# A nanobody against a bacterial plasmid stabilization system protein

The site on this target, a bacterial plasmid stabilization system protein, posed a problem of mixed chemistry. Its helices presented hydrophobic side chains among acidic and basic ones, while a neighbouring strand offered backbone groups for hydrogen bonding. A binder had to cover the nonpolar surface without leaving polar groups buried and unpaired.

Target sequence: MYKIEVTKAFQEDIGRLDRKVARLVLDKAEWIAEHPEAARFPLRHMPEDLRGLHKYRAGDYRMFFWIAHERQHMVLYRVLHRSEAYRQLGL

Starting nanobody (VHH): QVQLVESGGGVVQTGDSLMLSCTVSGHLFSSAVPGWFRQTPRKQREFVAAISGDDGSTIYGNSVKGRFTVSRDNAKNMVYLRMNSLKPEDTAVYFCAVAFGPRRDLRRPDNYYYWGQGTQVTVSS

Co-folded model of the target and the binder:
Amino acid sequence: MYKIEVTKAFQEDIGRLDRKVARLVLDKAEWIAEHPEAARFPLRHMPEDLRGLHKYRAGDYRMFFWIAHERQHMVLYRVLHRSEAYRQLGL
Amino acid sequence: QVQLVESGGGVVQTGDSLMLSCTVSGHLFSSAVPGWFRQTPRKQREFVAAISGDDGSTIYGNSVKGRFTVSRDNAKNMVYLRMNSLKPEDTAVYFCAVAFGPRRDLRRPDNYYYWGQGTQVTVSS
């Protein structure tokens, strides 16, 4: 069973969202932890500090996370509107 | 899915102690900020207590401060509320809930994303 940890940046991001959207994002994170095969390929060409980062779609939002399958841990990094995700991360 | 289940409610006498438990299923508990709320027949939910996942810091509602203690067991995904010196005014349905974010007003129910179904506590004289 995977454990989900969140960064302070994710906590700030989630708090800016409408309650319904925040719940949708958290439910999607939970779903990925139950179905970790959905997180197969990290993003390519990331800076060293973001190496191994994954992206997953949650409506108009993108959830960014790391996942360590061997330790069964998942770390939620950010959740951003798709336009903001492109602007901030080039994704 | 994330599910919260409260237990430990019941009928007790004024002055008694009682401990409530909340089991939090799913994968989010280690980063959650669990809290307790209560609701009387007046419908308005009252903040009781919360405990941060980061540093374990606690906050309490004014009406329970000094009498109630919130704690958590991260290995068991459980949250506890020990209620001492119970009064008839503490009679309510008690709800476990979880929030995320270190700088939210944890006294506001709007900041909690998952809720249990509640457990009844009745304090008789």
């Amino acid at each position: 069973m995977y454990k989900i940890e969140v960064t302070k940046a994710f906590q700030e991001d989630i708090g800016r969202l409408d309650r319904k959207v925040a719940r949708l994002v958290l439910d999607k994170a939970e779903w990925i932890a139950e179905h970790p095969e959905a997180a197969r390929f990290p993003l390519r060409h990331m800076p060293e500090d973001l190496r191994g980062l994954h992206k997953y779609r949650a409506g108009d939002y993108r959830m960014f996370f790391w996942i360590a399958h061997e330790r069964q841990h998942m770390v939620l990094y950010r959740v951003l509107h798709r336009s903001e995700a492109y602007r901030q991360l080039g994704l | 899915q994330v599910q919260l289940v409260e237990s430990g409610g019941g009928v007790v006498q004024t002055g008694d102690s009682l401990m409530l438990s909340c089991t939090v299923s799913g994968h989010l508990f280690s980063s959650a900020v669990p809290g307790w709320f209560r609701q009387t027949p007046r419908k308005q939910r009252e903040f009781v207590a919360a405990i941060s996942g980061d540093d374990g810091s606690t906050i309490y509602g004014n009406s329970v401060k000094g009498r109630f203690t919130v704690s958590r067991d991260n290995a068991k995904n459980m949250v506890y509320l020990r209620m001492n010196s119970l009064k008839p005014e503490d009679t309510a349905v008690y709800f476990c809930a979880v929030a995320f974010g270190p700088r939210r007003d944890l006294r506001r129910p709007d900041n909690y994303y998952y809720w249990g179904q509640g457990t009844q506590v009745t304090v008789s004289s």

All structures and binding changes described here were computed, and none was measured. Residues are numbered sequentially along each chain, not by an antibody scheme.

In the starting design, binder CDR1 lay along the target strand, with H27 hydrogen bonding to the backbone of target Y2 and I4. Binder CDR3 met a helix, where F100, Y113 and Y114 gathered around target L26. Each candidate was made from the incumbent, the best design so far, and compared with it.

## CDR3 and the helical face

The swap Y114->F was predicted to impair binding severely. Binder Y114 had rested against target R23 and L26 and hydrogen bonded to D27, whereas the variant could not be placed reliably. Phenylalanine lacks only the hydroxyl, which suggested that the bond to target D27 mattered.

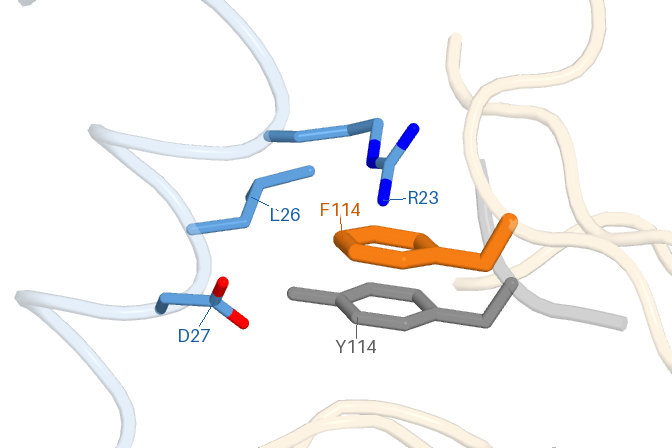
Binder Y114->F beside target R23, L26 and D27, with the old side chain in gray, the new one in orange and target residues in blue. Throughout, dashed lines are the polar contacts of just the one model drawn; some don't hold up in repeat predictions, and the text doesn't count them.

P102->L, also in CDR3, left predicted binding essentially unchanged. Proline had only grazed target Q11, while leucine contacted K8 and Q11 and formed a backbone-to-backbone hydrogen bond with Q11. Losses elsewhere, including the bond from binder S31 to target V6, may have offset these gains. The swap was not kept.

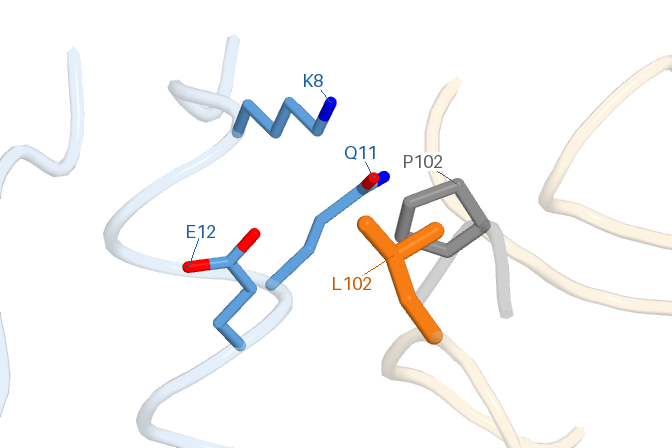
Binder P102->L with target K8, Q11 and E12.

Y114->I was predicted to impair binding greatly. Isoleucine is hydrophobic but has neither the ring that lay against target R23 and L26 nor a hydroxyl for D27, and no dependable complex emerged.

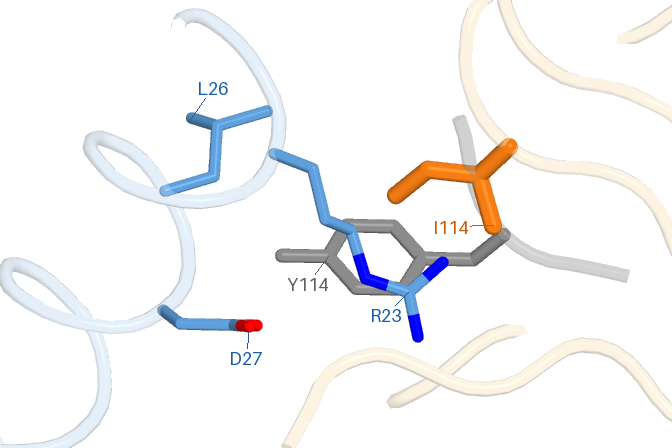
Binder Y114->I with target R23, L26 and D27.

A large impairment of binding was predicted for Y113->W. Binder Y113 had fitted against target R19, A22 and L26, with its backbone bonded to R23. The bulkier indole may not have suited that space, although the variant's position was too uncertain to show this.

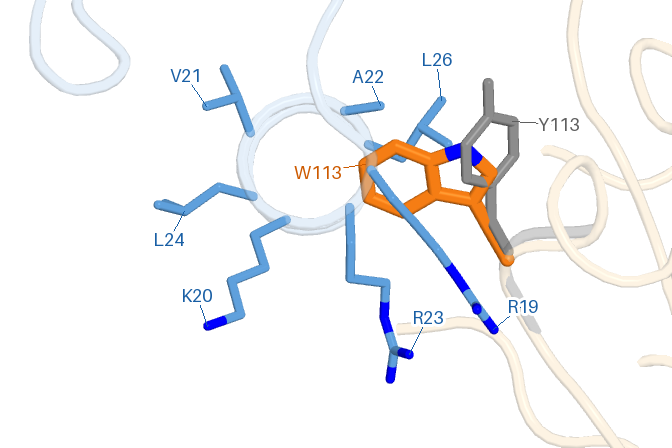
Binder Y113->W, laid onto the earlier design's pose, near target R19, A22, R23 and L26.

## CDR1 and the surface around target L26

The triple swap L28->E/S31->D/Y112->F was predicted to impair binding sharply. In CDR1, binder L28 had touched target I4, and S31 had bonded to the backbone of target V6. In CDR3, the backbone of Y112 had bonded to target R19. The candidate had no clear binding mode. Placing carboxylates by hydrophobic strand residues was a plausible cause, but no single swap could be blamed.

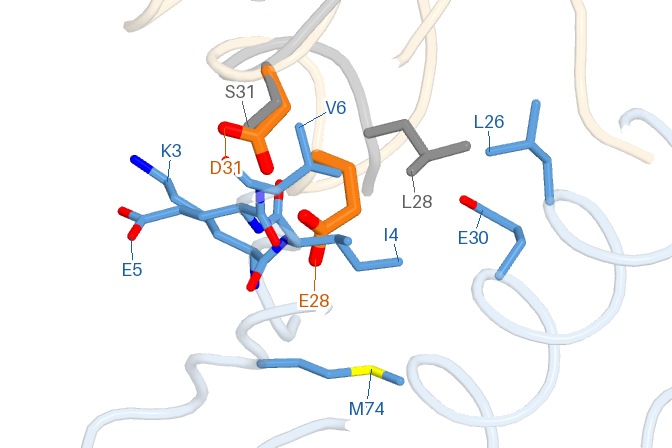
Binder L28->E/S31->D, overlaid on the earlier pose, near target I4, V6, L26 and E30.

F100->L was predicted to improve binding, and this candidate became the incumbent. Both side chains contacted target L26, so the smaller, more flexible leucine perhaps let the loops settle differently. Binder L28 gained contact and a backbone hydrogen bond with target E30. The improvement came even though binder Y113 lost contact with target R19 and binder R103 approached the like charge of target K8.

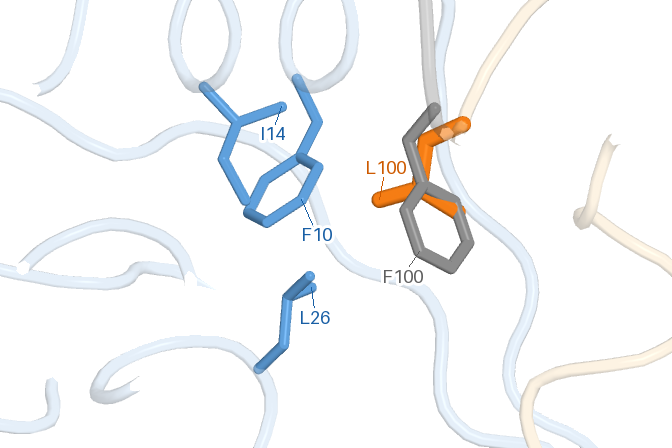
Binder F100->L with target F10, I14 and L26.

## The base of CDR3 and the helix from target R19 to D27

With Y113->K, binding was predicted to be heavily impaired. The incumbent's tyrosine lay among target I14, A22 and L26, and the lysine variant found no convincing placement. A charged amine was probably costly to bury in such nonpolar surroundings.

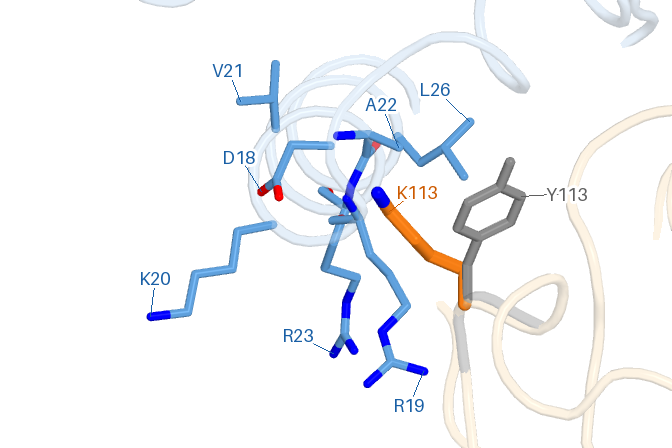
Binder Y113->K, overlaid on the earlier pose, near target R19, A22, R23 and L26.

Y114->F, now made alongside binder L100, was predicted to impair binding strongly. This time the complex could be examined: the ring still met target R23 and L26, but the hydrogen bonds to the side chain and backbone of D27 were gone. Binder H27 also lost its bond to target E34, and new contacts elsewhere did not compensate. Ring packing alone appeared insufficient here.

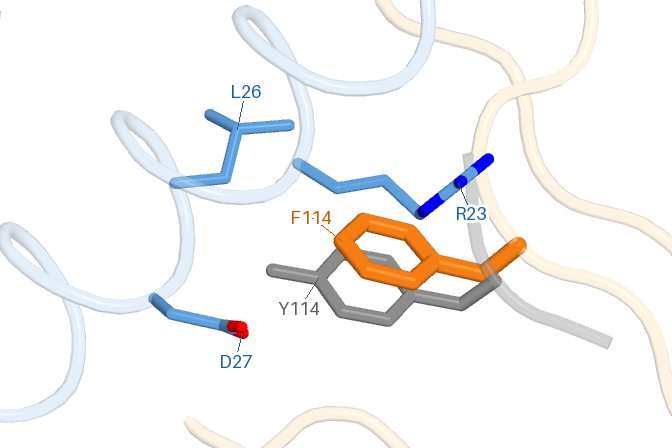
Binder Y114->F alongside target R23, L26 and D27.

For L100->P/Y112->D/Y114->F, the prediction was a severe impairment of binding. The candidate replaced the leucine on target L26, put an acid near target R19 and removed the hydroxyl that served target D27. No trustworthy structure resulted. Since Y114->F was very damaging alone, the effects of the other swaps could not be read.

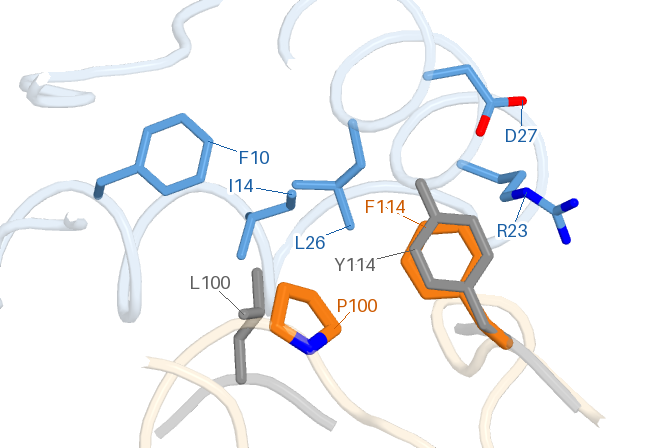
Binder L100->P/Y114->F, overlaid on the earlier pose, with target F10, I14, R23, L26 and D27.

On its own, Y112->D was predicted to impair binding greatly. Binder Y112 only brushed target R19 in the incumbent, and an acid might have seemed a good partner for that arginine, yet the variant could not be positioned with confidence. The contacts did not explain this; the tyrosine may have supported the shape of CDR3.

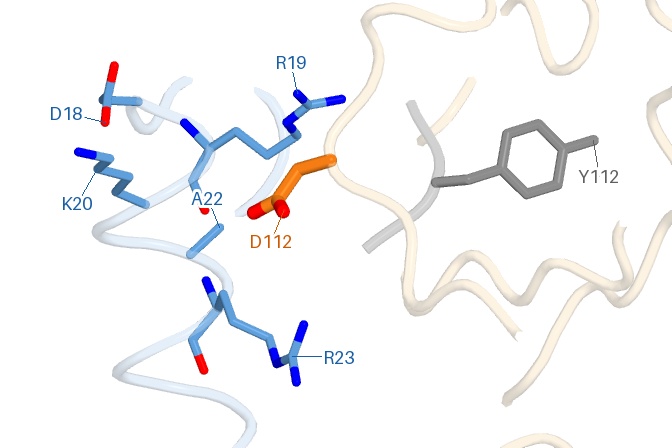
Binder Y112->D, overlaid on the earlier pose, near target D18, R19, K20 and R23.

S30->L/R103->H/Y114->W was predicted to impair binding, though less drastically. Binder L30 kept only a faint contact with target K3, and H103 left target K8 to skim G15. Binder W114 still covered target R23 and L26 but made no bond to D27. That loss was a likely contributor, although the milder outcome could not be credited to any one swap.

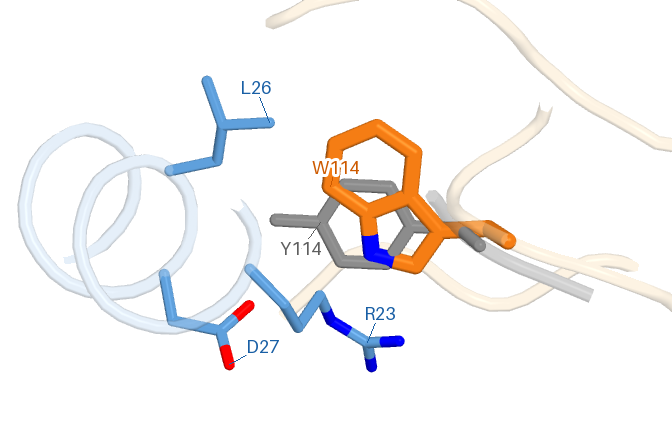
Binder Y114->W with target R23, L26 and D27.

Predicted binding was badly impaired by Y114->M, which gave no reliable complex. A flexible thioether presumably replaced neither the flat ring on target R23 and L26 nor the hydrogen bond donor for D27.

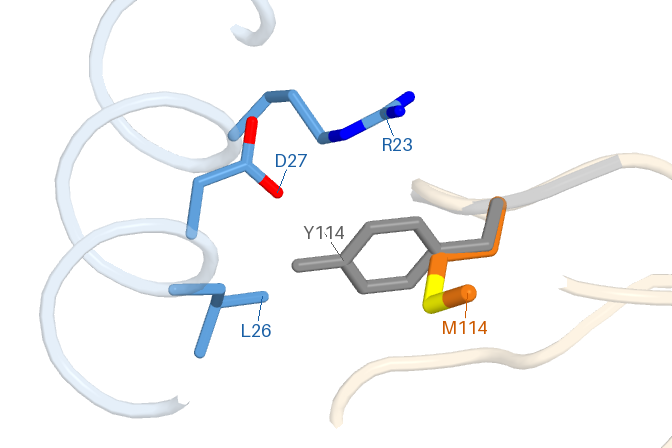
Binder Y114->M, overlaid on the earlier pose, with target R23, L26 and D27.

Y114->P was predicted to impair binding severely as well, leaving the nanobody's placement unresolved. Proline lacks the reach and the hydroxyl with which tyrosine met target D27, and it may also have strained the binder's backbone.

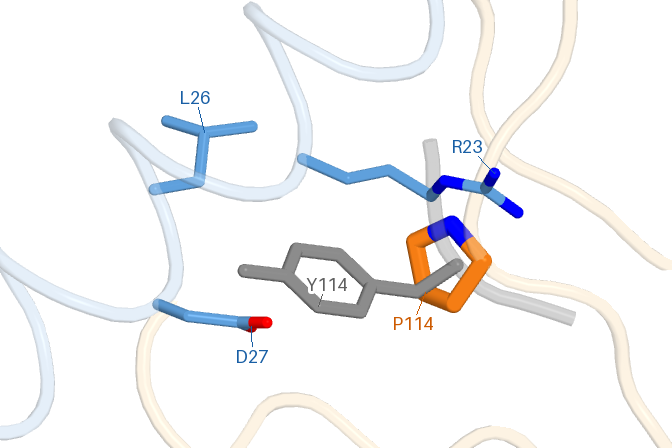
Binder Y114->P with target R23, L26 and D27.

## CDR1 and the target strand

S31->N was predicted to impair binding by a wide margin. The incumbent's serine sat against target V6 and hydrogen bonded to the backbone of I4 and V6. Asparagine lost those bonds and scarcely met V6, while binder H27 lost its bond to target E34. The larger amide seemed to fit poorly so close to the strand.

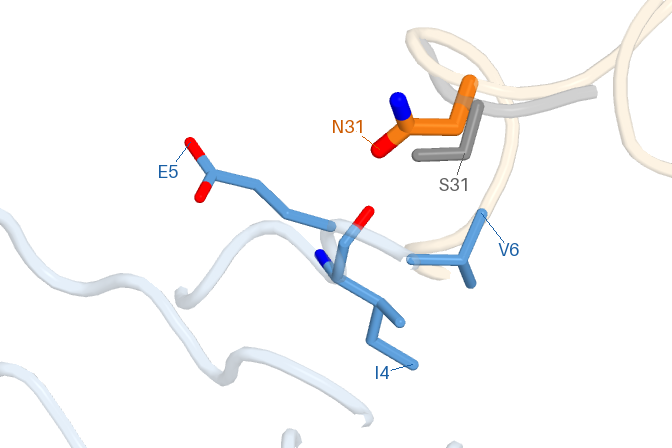
Binder S31->N with target I4, E5 and V6.

S31->A was predicted to improve binding and joined F100->L in the incumbent. Alanine also gave up the serine's hydrogen bonds, but it nestled against target E5 and V6. Binder S30 gained a bond to the backbone of target I4, and binder R103 formed a salt bridge with target E12. Together with the asparagine result, this suggested that small size mattered more than hydrogen bonding at position 31.

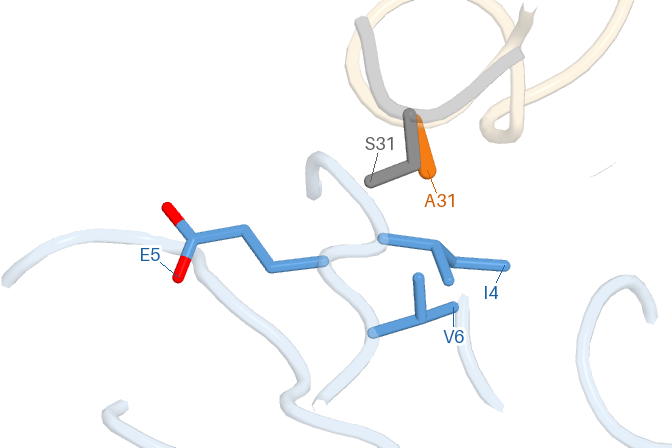
Binder S31->A with target I4, E5 and V6.

An improvement in binding was predicted for L28->M/A99->G/P102->L, and all three swaps were carried forward. Binder M28 kept leucine's contacts with target I4 and E30 and also reached L26, plausibly helped by its longer, unbranched chain. Binder L102 leaned on target Q11 where proline had hardly touched it, while position 99 had no lasting target contact before or after. Binder S30 lost its bond to the strand, and R103 lost its packing against target K8 and E12. P102->L alone had been neutral in the starting design, but the credit here could not be divided.

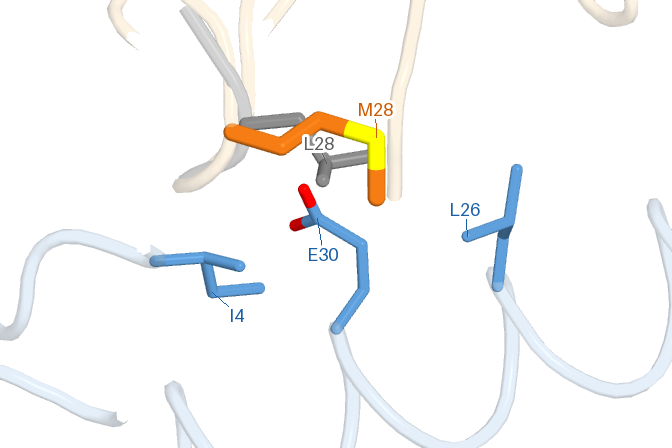
Binder L28->M with target I4, L26 and E30.

## CDR3 between target V6 and L26

L100->E was predicted to impair binding greatly. In the incumbent, binder L100 spanned target V6 and L26, with its backbone bonded to Q11. The glutamate variant lacked a well-defined bound arrangement, probably because a carboxylate would have to shed water to enter this hydrophobic patch.

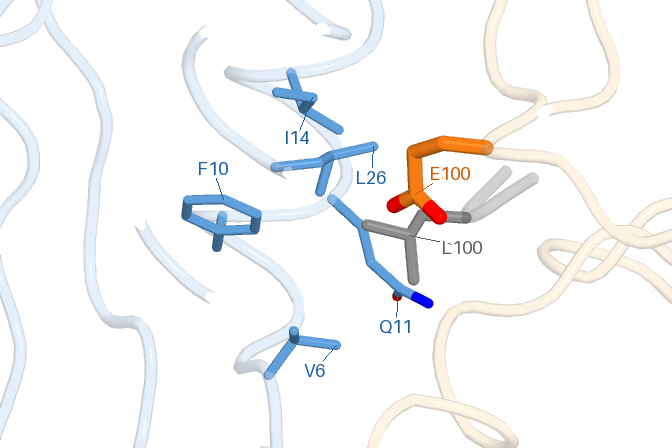
Binder L100->E with target V6, F10, Q11, I14 and L26.

The candidate L100->F/L102->H/Y114->M brought a steep predicted impairment of binding. It altered the side chains facing target V6, Q11, L26 and D27 at once, and no credible complex was obtained. Y114->M had been very damaging alone, and phenylalanine had earlier fared worse than leucine at binder position 100, so little could be learned about the histidine.

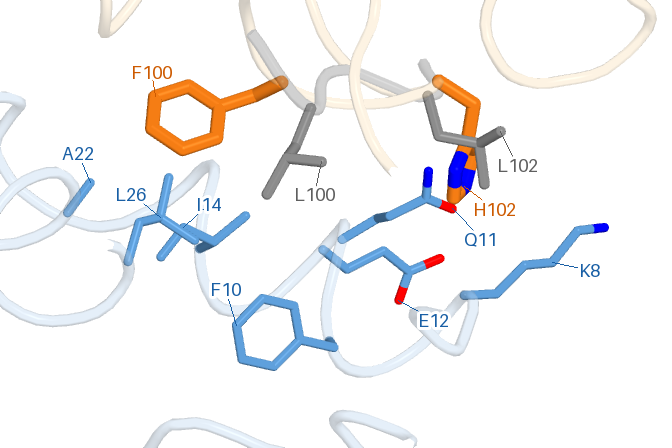
Binder L100->F/L102->H, overlaid on the earlier pose, near target K8, F10, Q11, I14 and L26.

L100->K was predicted to impair binding strongly. With leucine gone from between target V6 and L26, the nanobody again could not be placed securely. Charges of both signs had now fared badly, which pointed to a need for a nonpolar side chain.

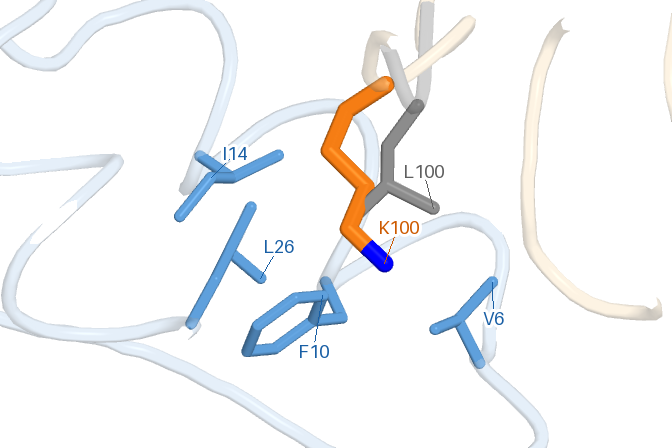
Binder L100->K, overlaid on the earlier pose, with target V6, F10, I14 and L26.

## The whole interface

The best design carried L28->M/S31->A/A99->G/F100->L/P102->L. It was predicted to bind far better than the starting nanobody, and its interface was modelled with confidence.

Final sequence: QVQLVESGGGVVQTGDSLMLSCTVSGHMFSAAVPGWFRQTPRKQREFVAAISGDDGSTIYGNSVKGRFTVSRDNAKNMVYLRMNSLKPEDTAVYFCAVGLGLRRDLRRPDNYYYWGQGTQVTVSS

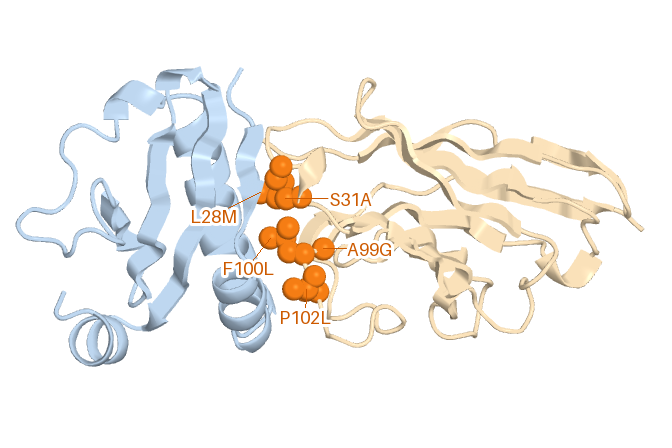
The final complex, with the target in pale blue, the binder in pale orange and the side chains that differ from the start as orange spheres.

The predictions favored a binder that surrounded target L26 with hydrophobic groups while satisfying the polar groups nearby. In CDR3, this meant leucine at 100, tyrosine at 113 against target I14, A22 and L26, and tyrosine at 114, with its ring on target R23 and L26 and its hydroxyl available to D27. Binder Y112 was best retained despite its scant contact.

In CDR1, the predictions favored a small residue at 31, with alanine the best of those tried. Binder H27 made extensive contacts, including hydrogen bonds to target Y2, I4, E30 and E34, but was never varied. Binder M28, G99 and L102 were favored only as a set. The changes to avoid, by these predictions, were a charge at binder position 100, aspartate at 112, lysine or tryptophan at 113, a larger polar side chain at 31, and loss of the tyrosine at 114.